Interviewer: How does an antibody grip a surface where exposed hydrophobic side chains lie right beside charges of both signs? That is the problem at this site on the enamine deaminase RidA.

The target sequence is: MSGQVGSREDGSPEDSYLGQVERAFANLEAVLQAADCSFDDIIDVTTFHTDPEAQLPTFMPVKDRFFPQRPFPTWTAVGVTWLAGFDLEIKVIARIPAA

The starting antibody Fv is: VH: EVQLVESGGGLVQPGGSLRLSCAASGFTVSDYDMNWVRQAPGKGLEWVSWISDFLGFTYYADSVKGRFTISRDNAKNSLSLQMNSLRDEDTAVYYCARTPYYDTDSDKGVWGQGTTVTVSS VL: DIQMTQSPSSVSASVGDRVTITCRASQGISNYLAWYQQKPGKAPKFLIYAASKLASGVPSRFSGSGSGTDFTLTISSLQPEDFATYYCLQDVYEPFTFGGGTKVEIK

Designer: It has to cover the nonpolar groups while accommodating the charged ones. The target's helices present L18, L56, P57, M60 and P61 alongside E22, K63, D64 and R65, and a loop adds P68 and R70. Numbering runs sequentially along each chain, antibody chains included. Every structure here, and every gain, loss or neutral effect, is a computational estimate rather than a measurement.

Interviewer: The starting design is our template. What comes of F to M at heavy-chain position 57 together with Y to I at heavy-chain position 101?

Designer: That mutant ranks higher and becomes the template. In CDR-H2, heavy-chain M57 rests against target L56, as the phenylalanine does. In CDR-H3, heavy-chain Y101 lies against target D64, whereas isoleucine meets target P68. A nonpolar side chain plausibly suits proline, but either mutation could account for the gain.

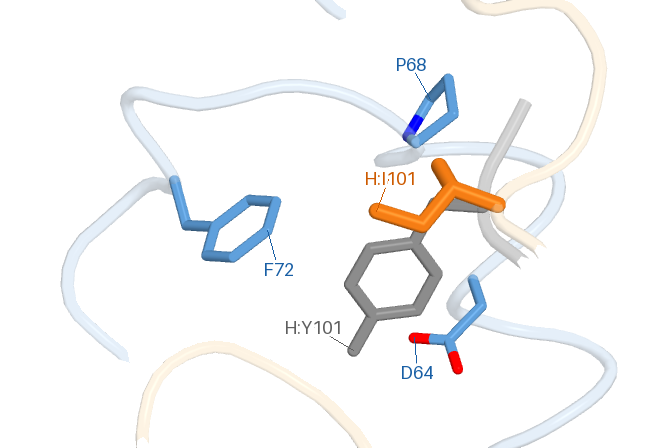
Y to I at heavy-chain position 101, with the old side chain gray, the new one orange, and target D64, P68 and F72 blue. These views use one predicted model apiece and draw its polar contacts as dashes; the text follows the consensus of the predictions, so the two can differ.

Interviewer: What about D to P at heavy-chain position 53 with F to Y at heavy-chain position 54?

Designer: The pair is predicted to be very harmful. In the template, heavy-chain D53 only grazes target F72, while heavy-chain F54 nestles against target M60, K63 and W75. The mutant cannot be placed reliably. Proline may distort CDR-H2, or the added hydroxyl may fit poorly.

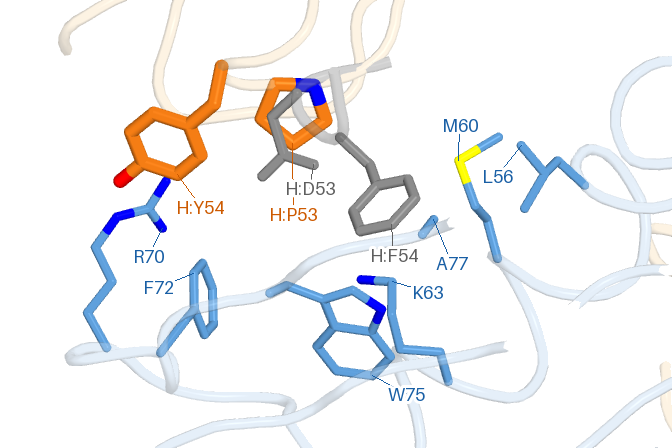
Heavy-chain D to P at position 53 and F to Y at position 54, overlaid on the template's pose near target M60, K63, F72 and W75.

Interviewer: And F to N at heavy-chain position 54, alone?

Designer: It ranks far lower, and no dependable binding arrangement emerges. Phenylalanine offers a broad nonpolar face to target M60, K63 and W75, which a small polar amide presumably cannot replace.

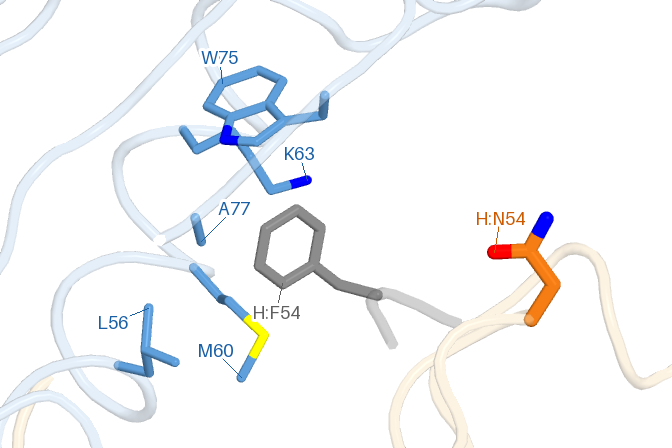
F to N at heavy-chain position 54, overlaid on the template's pose near target M60, K63 and W75.

Interviewer: How does Y to W at heavy-chain position 59 fare?

Designer: It is predicted to be harmless, ranking about level, so the template stays. This CDR-H2 tyrosine touches target P57 and M60, while tryptophan keeps only P57. Nearby, heavy-chain W50 loses target P57, but heavy-chain F54, L55 and M57 gain target F59, L56 and P57, respectively. The exchanges may cancel.

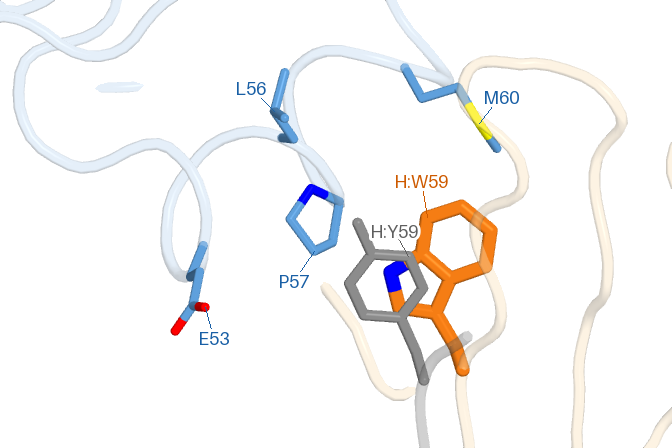
Y to W at heavy-chain position 59, with target L56, P57 and M60.

Interviewer: What does F to D at heavy-chain position 54 do?

Designer: It is predicted to impair binding. The ring's packing gives way to a salt bridge with target K63 and contact with target F72, but the carboxylate also sits near negative target D64. Heavy-chain S52 and Y59 lose target M60, and heavy-chain W50 loses target P57, although heavy-chain D53 and L55 pick up target F72 and M60, respectively. The salt bridge apparently cannot repay the lost packing and the repulsion.

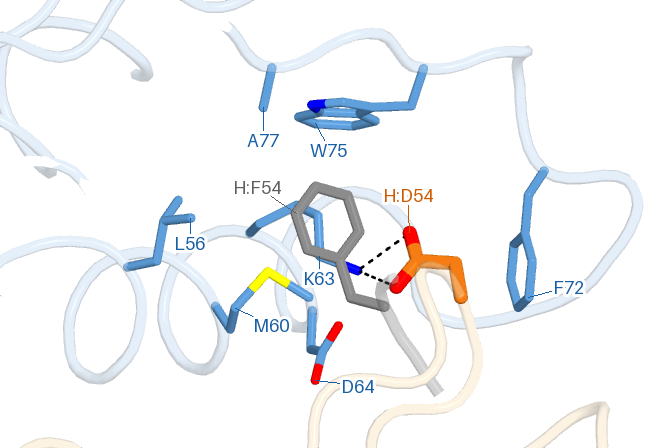
F to D at heavy-chain position 54, with target M60, K63, D64, F72 and W75.

Interviewer: Suppose we combine D to K at heavy-chain position 31 and Y to E at heavy-chain position 102?

Designer: Together they are predicted to destabilize the complex severely. In the template, heavy-chain D31 in CDR-H1 forms a salt bridge with target R70, and heavy-chain Y102 lies against target R65. The mutant's placement is uncertain. Lysine would face a like charge, and glutamate, though opposite in charge to arginine, gives up the ring's packing. Either could matter.

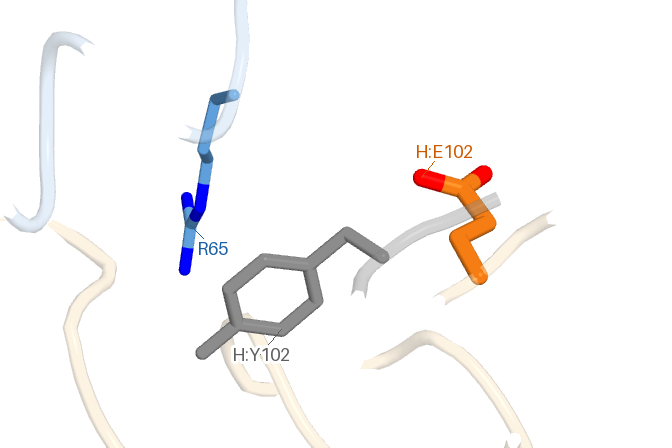
Y to E at heavy-chain position 102, overlaid on the template's pose beside target R65.

Interviewer: And F to G at heavy-chain position 54?

Designer: This mutant ranks far below the template and has no trustworthy pose. Glycine leaves no side chain to cover target M60, K63 and W75, and it may also loosen the loop.

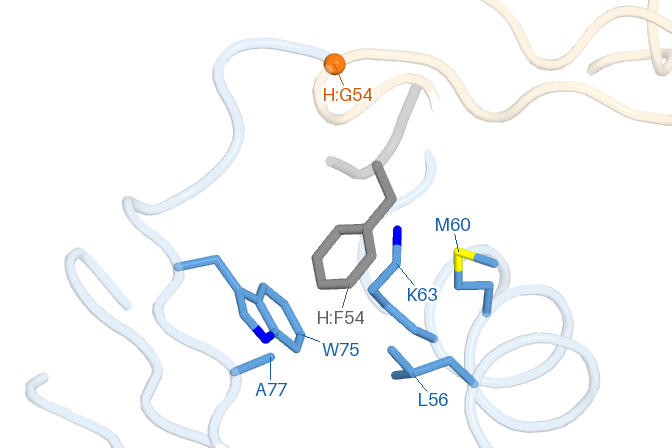
F to G at heavy-chain position 54, overlaid on the template's pose near target M60, K63 and W75.

Interviewer: What happens with Y to S at light-chain position 93?

Designer: It is predicted to impair binding greatly. This CDR-L3 tyrosine leans on target L18 and T58, and with serine the antibody finds no convincing position. Serine keeps a hydroxyl but probably offers too little packing surface by itself.

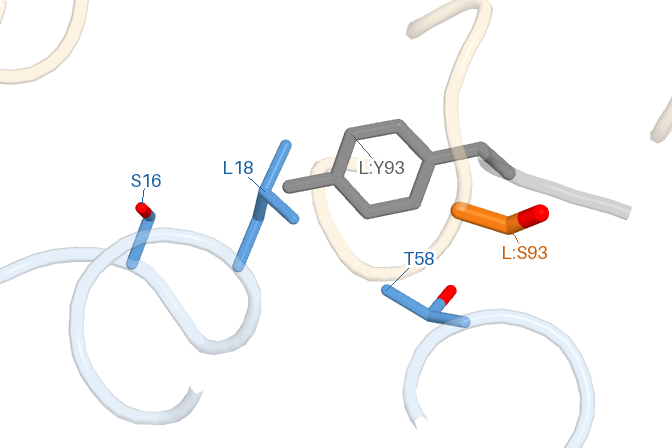
Y to S at light-chain position 93, with target S16, L18 and T58.

Interviewer: How about N to D at light-chain position 31?

Designer: That is predicted to improve binding, and it joins the template. The asparagine in CDR-L1 hydrogen-bonds to target R65. Light-chain D31 forms a salt bridge with that arginine, plus a hydrogen bond through its own backbone. The likely benefit is a complementary charge with almost no change in shape.

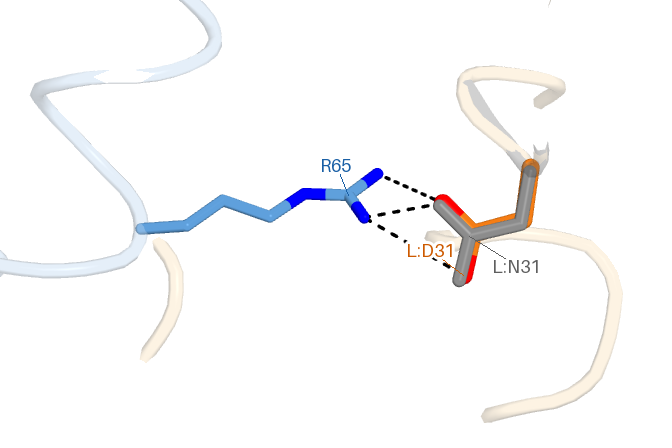
N to D at light-chain position 31, beside target R65.

Interviewer: Take W to L at heavy-chain position 50 with F to L at heavy-chain position 54. What follows?

Designer: The mutant ranks much lower. In the template, heavy-chain W50 covers target P57, M60 and P61, next to the patch under heavy-chain F54. With leucines, the antibody sits differently: heavy-chain L50 just brushes target L18, and heavy-chain L54 meets target E22 and R23. Being hydrophobic seems insufficient to hold the original arrangement, though the two mutations cannot be separated.

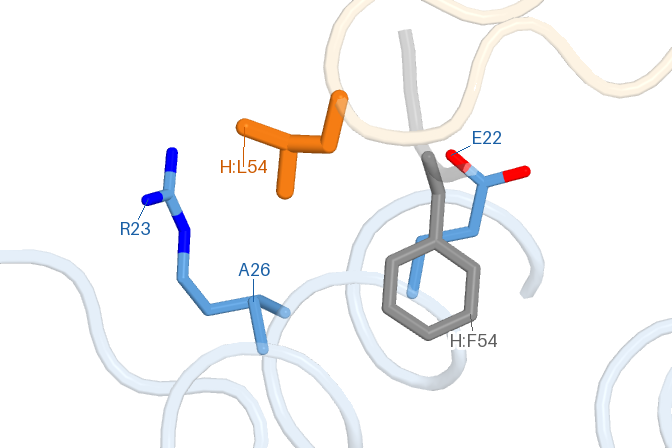
F to L at heavy-chain position 54, with the template overlaid on the mutant's pose near target E22, R23 and A26.

Interviewer: What of D to R at heavy-chain position 33?

Designer: It is predicted to be harmful. Heavy-chain D33 in CDR-H1 sits near target D64, so reversing its charge looks attractive. Yet arginine only skims target M60, P61 and D64. Meanwhile, heavy-chain D53 loses the salt bridge it makes with target R70 in this template, and heavy-chain Y59 loses target M60. The longer side chain may disturb its neighbors without finding a partner.

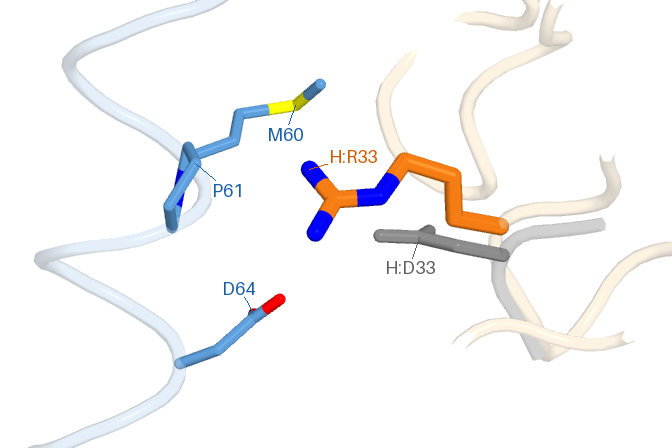
D to R at heavy-chain position 33, with target M60, P61 and D64.

Interviewer: And S to Y at light-chain position 30 alongside D to H at light-chain position 31?

Designer: They are predicted to destabilize the complex greatly. The template's light-chain S30 hydrogen-bonds to target E22, and light-chain D31 pairs with target R65. The mutant's geometry is unresolved, but bulkier rings and the lost negative charge could disrupt these polar links.

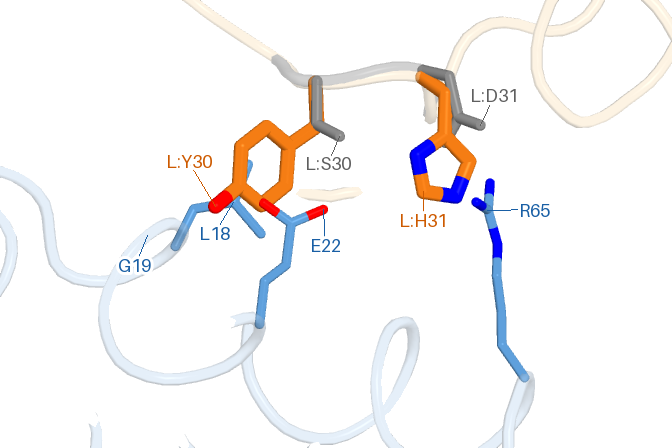
Light-chain S to Y at position 30 and D to H at position 31, overlaid on the template's pose near target E22 and R65.

Interviewer: Where does D to L at heavy-chain position 31 with F to V at heavy-chain position 54 land?

Designer: It ranks far lower, with no reliable placement. Leucine cannot reproduce the salt bridge to target R70, and valine probably lacks the reach to span target M60, K63 and W75. Each mutation's share is unknown.

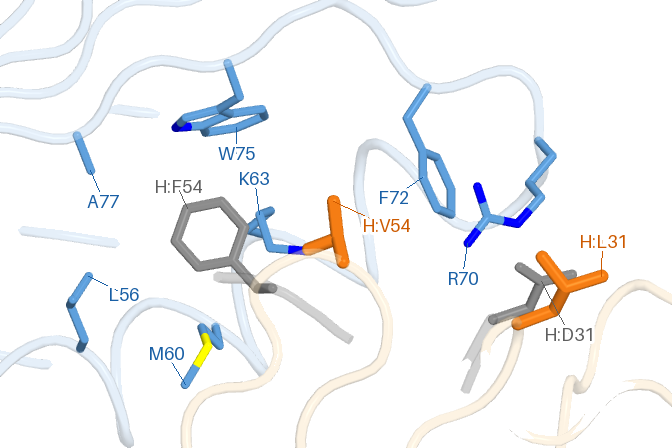
Heavy-chain D to L at position 31 and F to V at position 54, overlaid on the template's pose near target M60, K63, R70 and W75.

Interviewer: What about I to L at heavy-chain position 101 plus Y to H at light-chain position 32?

Designer: The combination is predicted to impair binding. Heavy-chain I101 only grazes target P68 in this template, and leucine has no consistent contact. Light-chain Y32 packs against target L18, P61, V62 and R65. Histidine loses P61 but adds hydrogen bonds to target E22 and R65, while heavy-chain F54 gains target L56. These contacts do not clearly explain the decline.

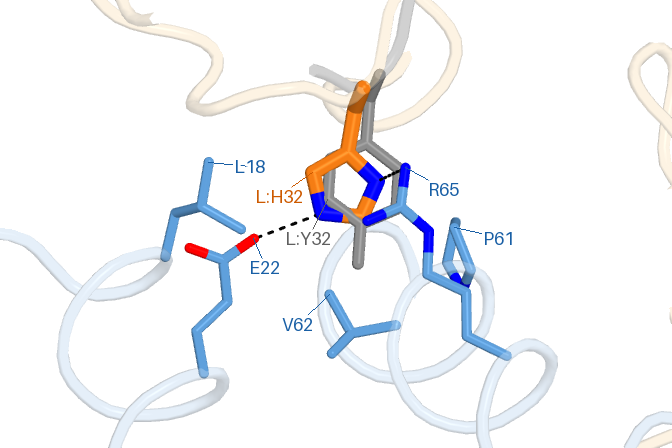
Y to H at light-chain position 32, with target L18, E22, P61, V62 and R65.

Interviewer: And I to N at heavy-chain position 101, by itself?

Designer: That ranks lower. Isoleucine's faint touch on target P68 becomes a hydrogen bond to that residue's backbone. Perhaps the bond does not repay the cost of stripping water from the amide, but the contacts alone leave this open.

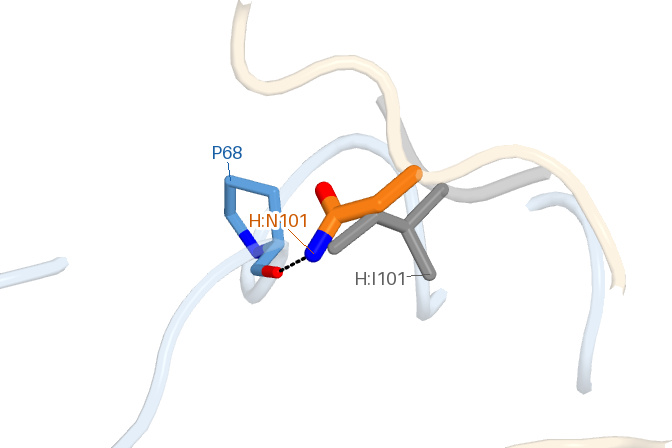
I to N at heavy-chain position 101, beside target P68.

Interviewer: How does D to E at light-chain position 91 compare?

Designer: It ranks about the same and is not carried forward. Either acid in this CDR-L3 position scarcely reaches target P61, so the extra length appears to change little.

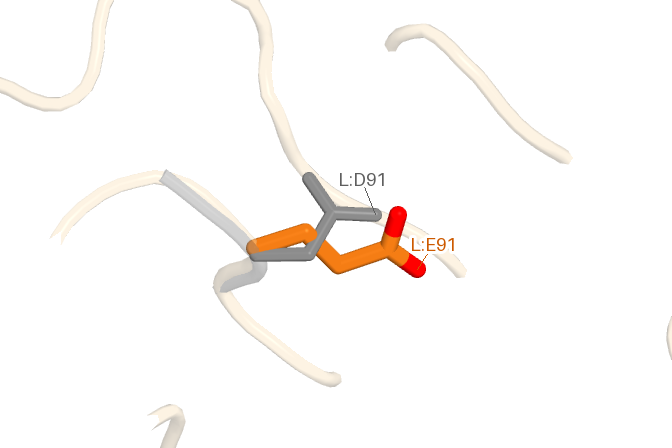
D to E at light-chain position 91, with no target residue close enough to draw.

Interviewer: What comes of Y to T at light-chain position 93 with E to F at light-chain position 94?

Designer: The pair is predicted to be helpful and enters the template. Where tyrosine packs against target L18 and T58, light-chain T93 keeps the T58 packing and hydrogen-bonds to both T58 and the backbone of target P57. Light-chain E94 touches target P57, whereas phenylalanine covers target P57 and P61 and makes a backbone-to-backbone hydrogen bond with P57.

Around them, light-chain F96 gains target P61, and heavy-chain M57 picks up target L56 and M60. Heavy-chain W50 loses target P57, and heavy-chain S52 and Y59 lose target M60. An aromatic ring plausibly suits the prolines better than glutamate. The contrast with serine at light-chain position 93 could reflect threonine's methyl group, the new neighbor, or both.

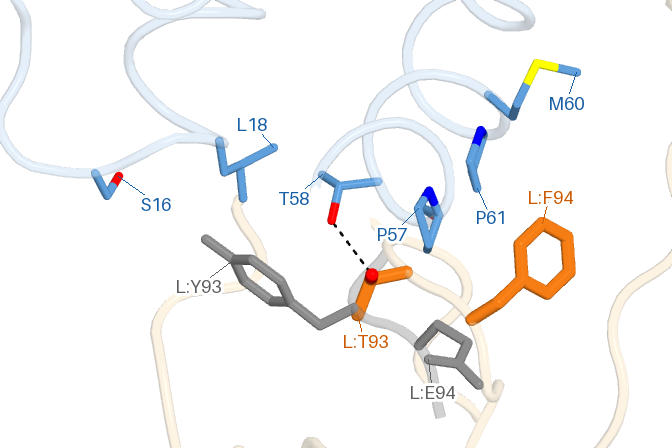
Light-chain Y to T at position 93 and E to F at position 94, with target L18, P57, T58 and P61.

Interviewer: Which design is best overall?

Designer: This last template, which ranks far higher than the start and has a confidently predicted interface. It carries heavy-chain M57 and I101 with light-chain D31, T93 and F94.

Its sequence is: VH: EVQLVESGGGLVQPGGSLRLSCAASGFTVSDYDMNWVRQAPGKGLEWVSWISDFLGMTYYADSVKGRFTISRDNAKNSLSLQMNSLRDEDTAVYYCARTPIYDTDSDKGVWGQGTTVTVSS VL: DIQMTQSPSSVSASVGDRVTITCRASQGISDYLAWYQQKPGKAPKFLIYAASKLASGVPSRFSGSGSGTDFTLTISSLQPEDFATYYCLQDVTFPFTFGGGTKVEIK

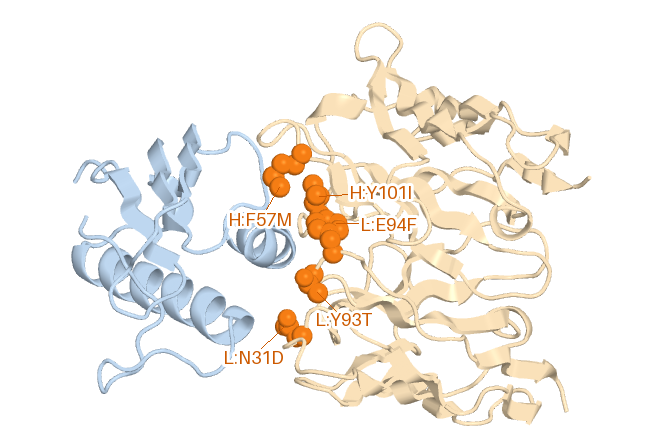
The whole final complex, with the target pale blue, the binder pale orange, and side chains that differ from the start as orange spheres.

Interviewer: So what does this target want from a binder?

Designer: The predictions favor phenylalanine at heavy-chain position 54, against target M60, K63 and W75. They also favor acids facing the arginines: light-chain D31 at target R65 and, on evidence from paired mutations only, heavy-chain D31 at target R70. Light-chain T93 and F94 together suit target P57, T58 and P61, and nonpolar heavy-chain M57 and I101 are likewise favored as a pair. The best design also keeps light-chain Y32 and heavy-chain Y102 against target R65, and small, polar light-chain S30 at target E22.

The predictions disfavor small or polar replacements for heavy-chain F54, serine alone at light-chain position 93, arginine at heavy-chain position 33, and asparagine at heavy-chain position 101. They favor adding a polar link where the existing fit survives, rather than giving up nonpolar packing to make one.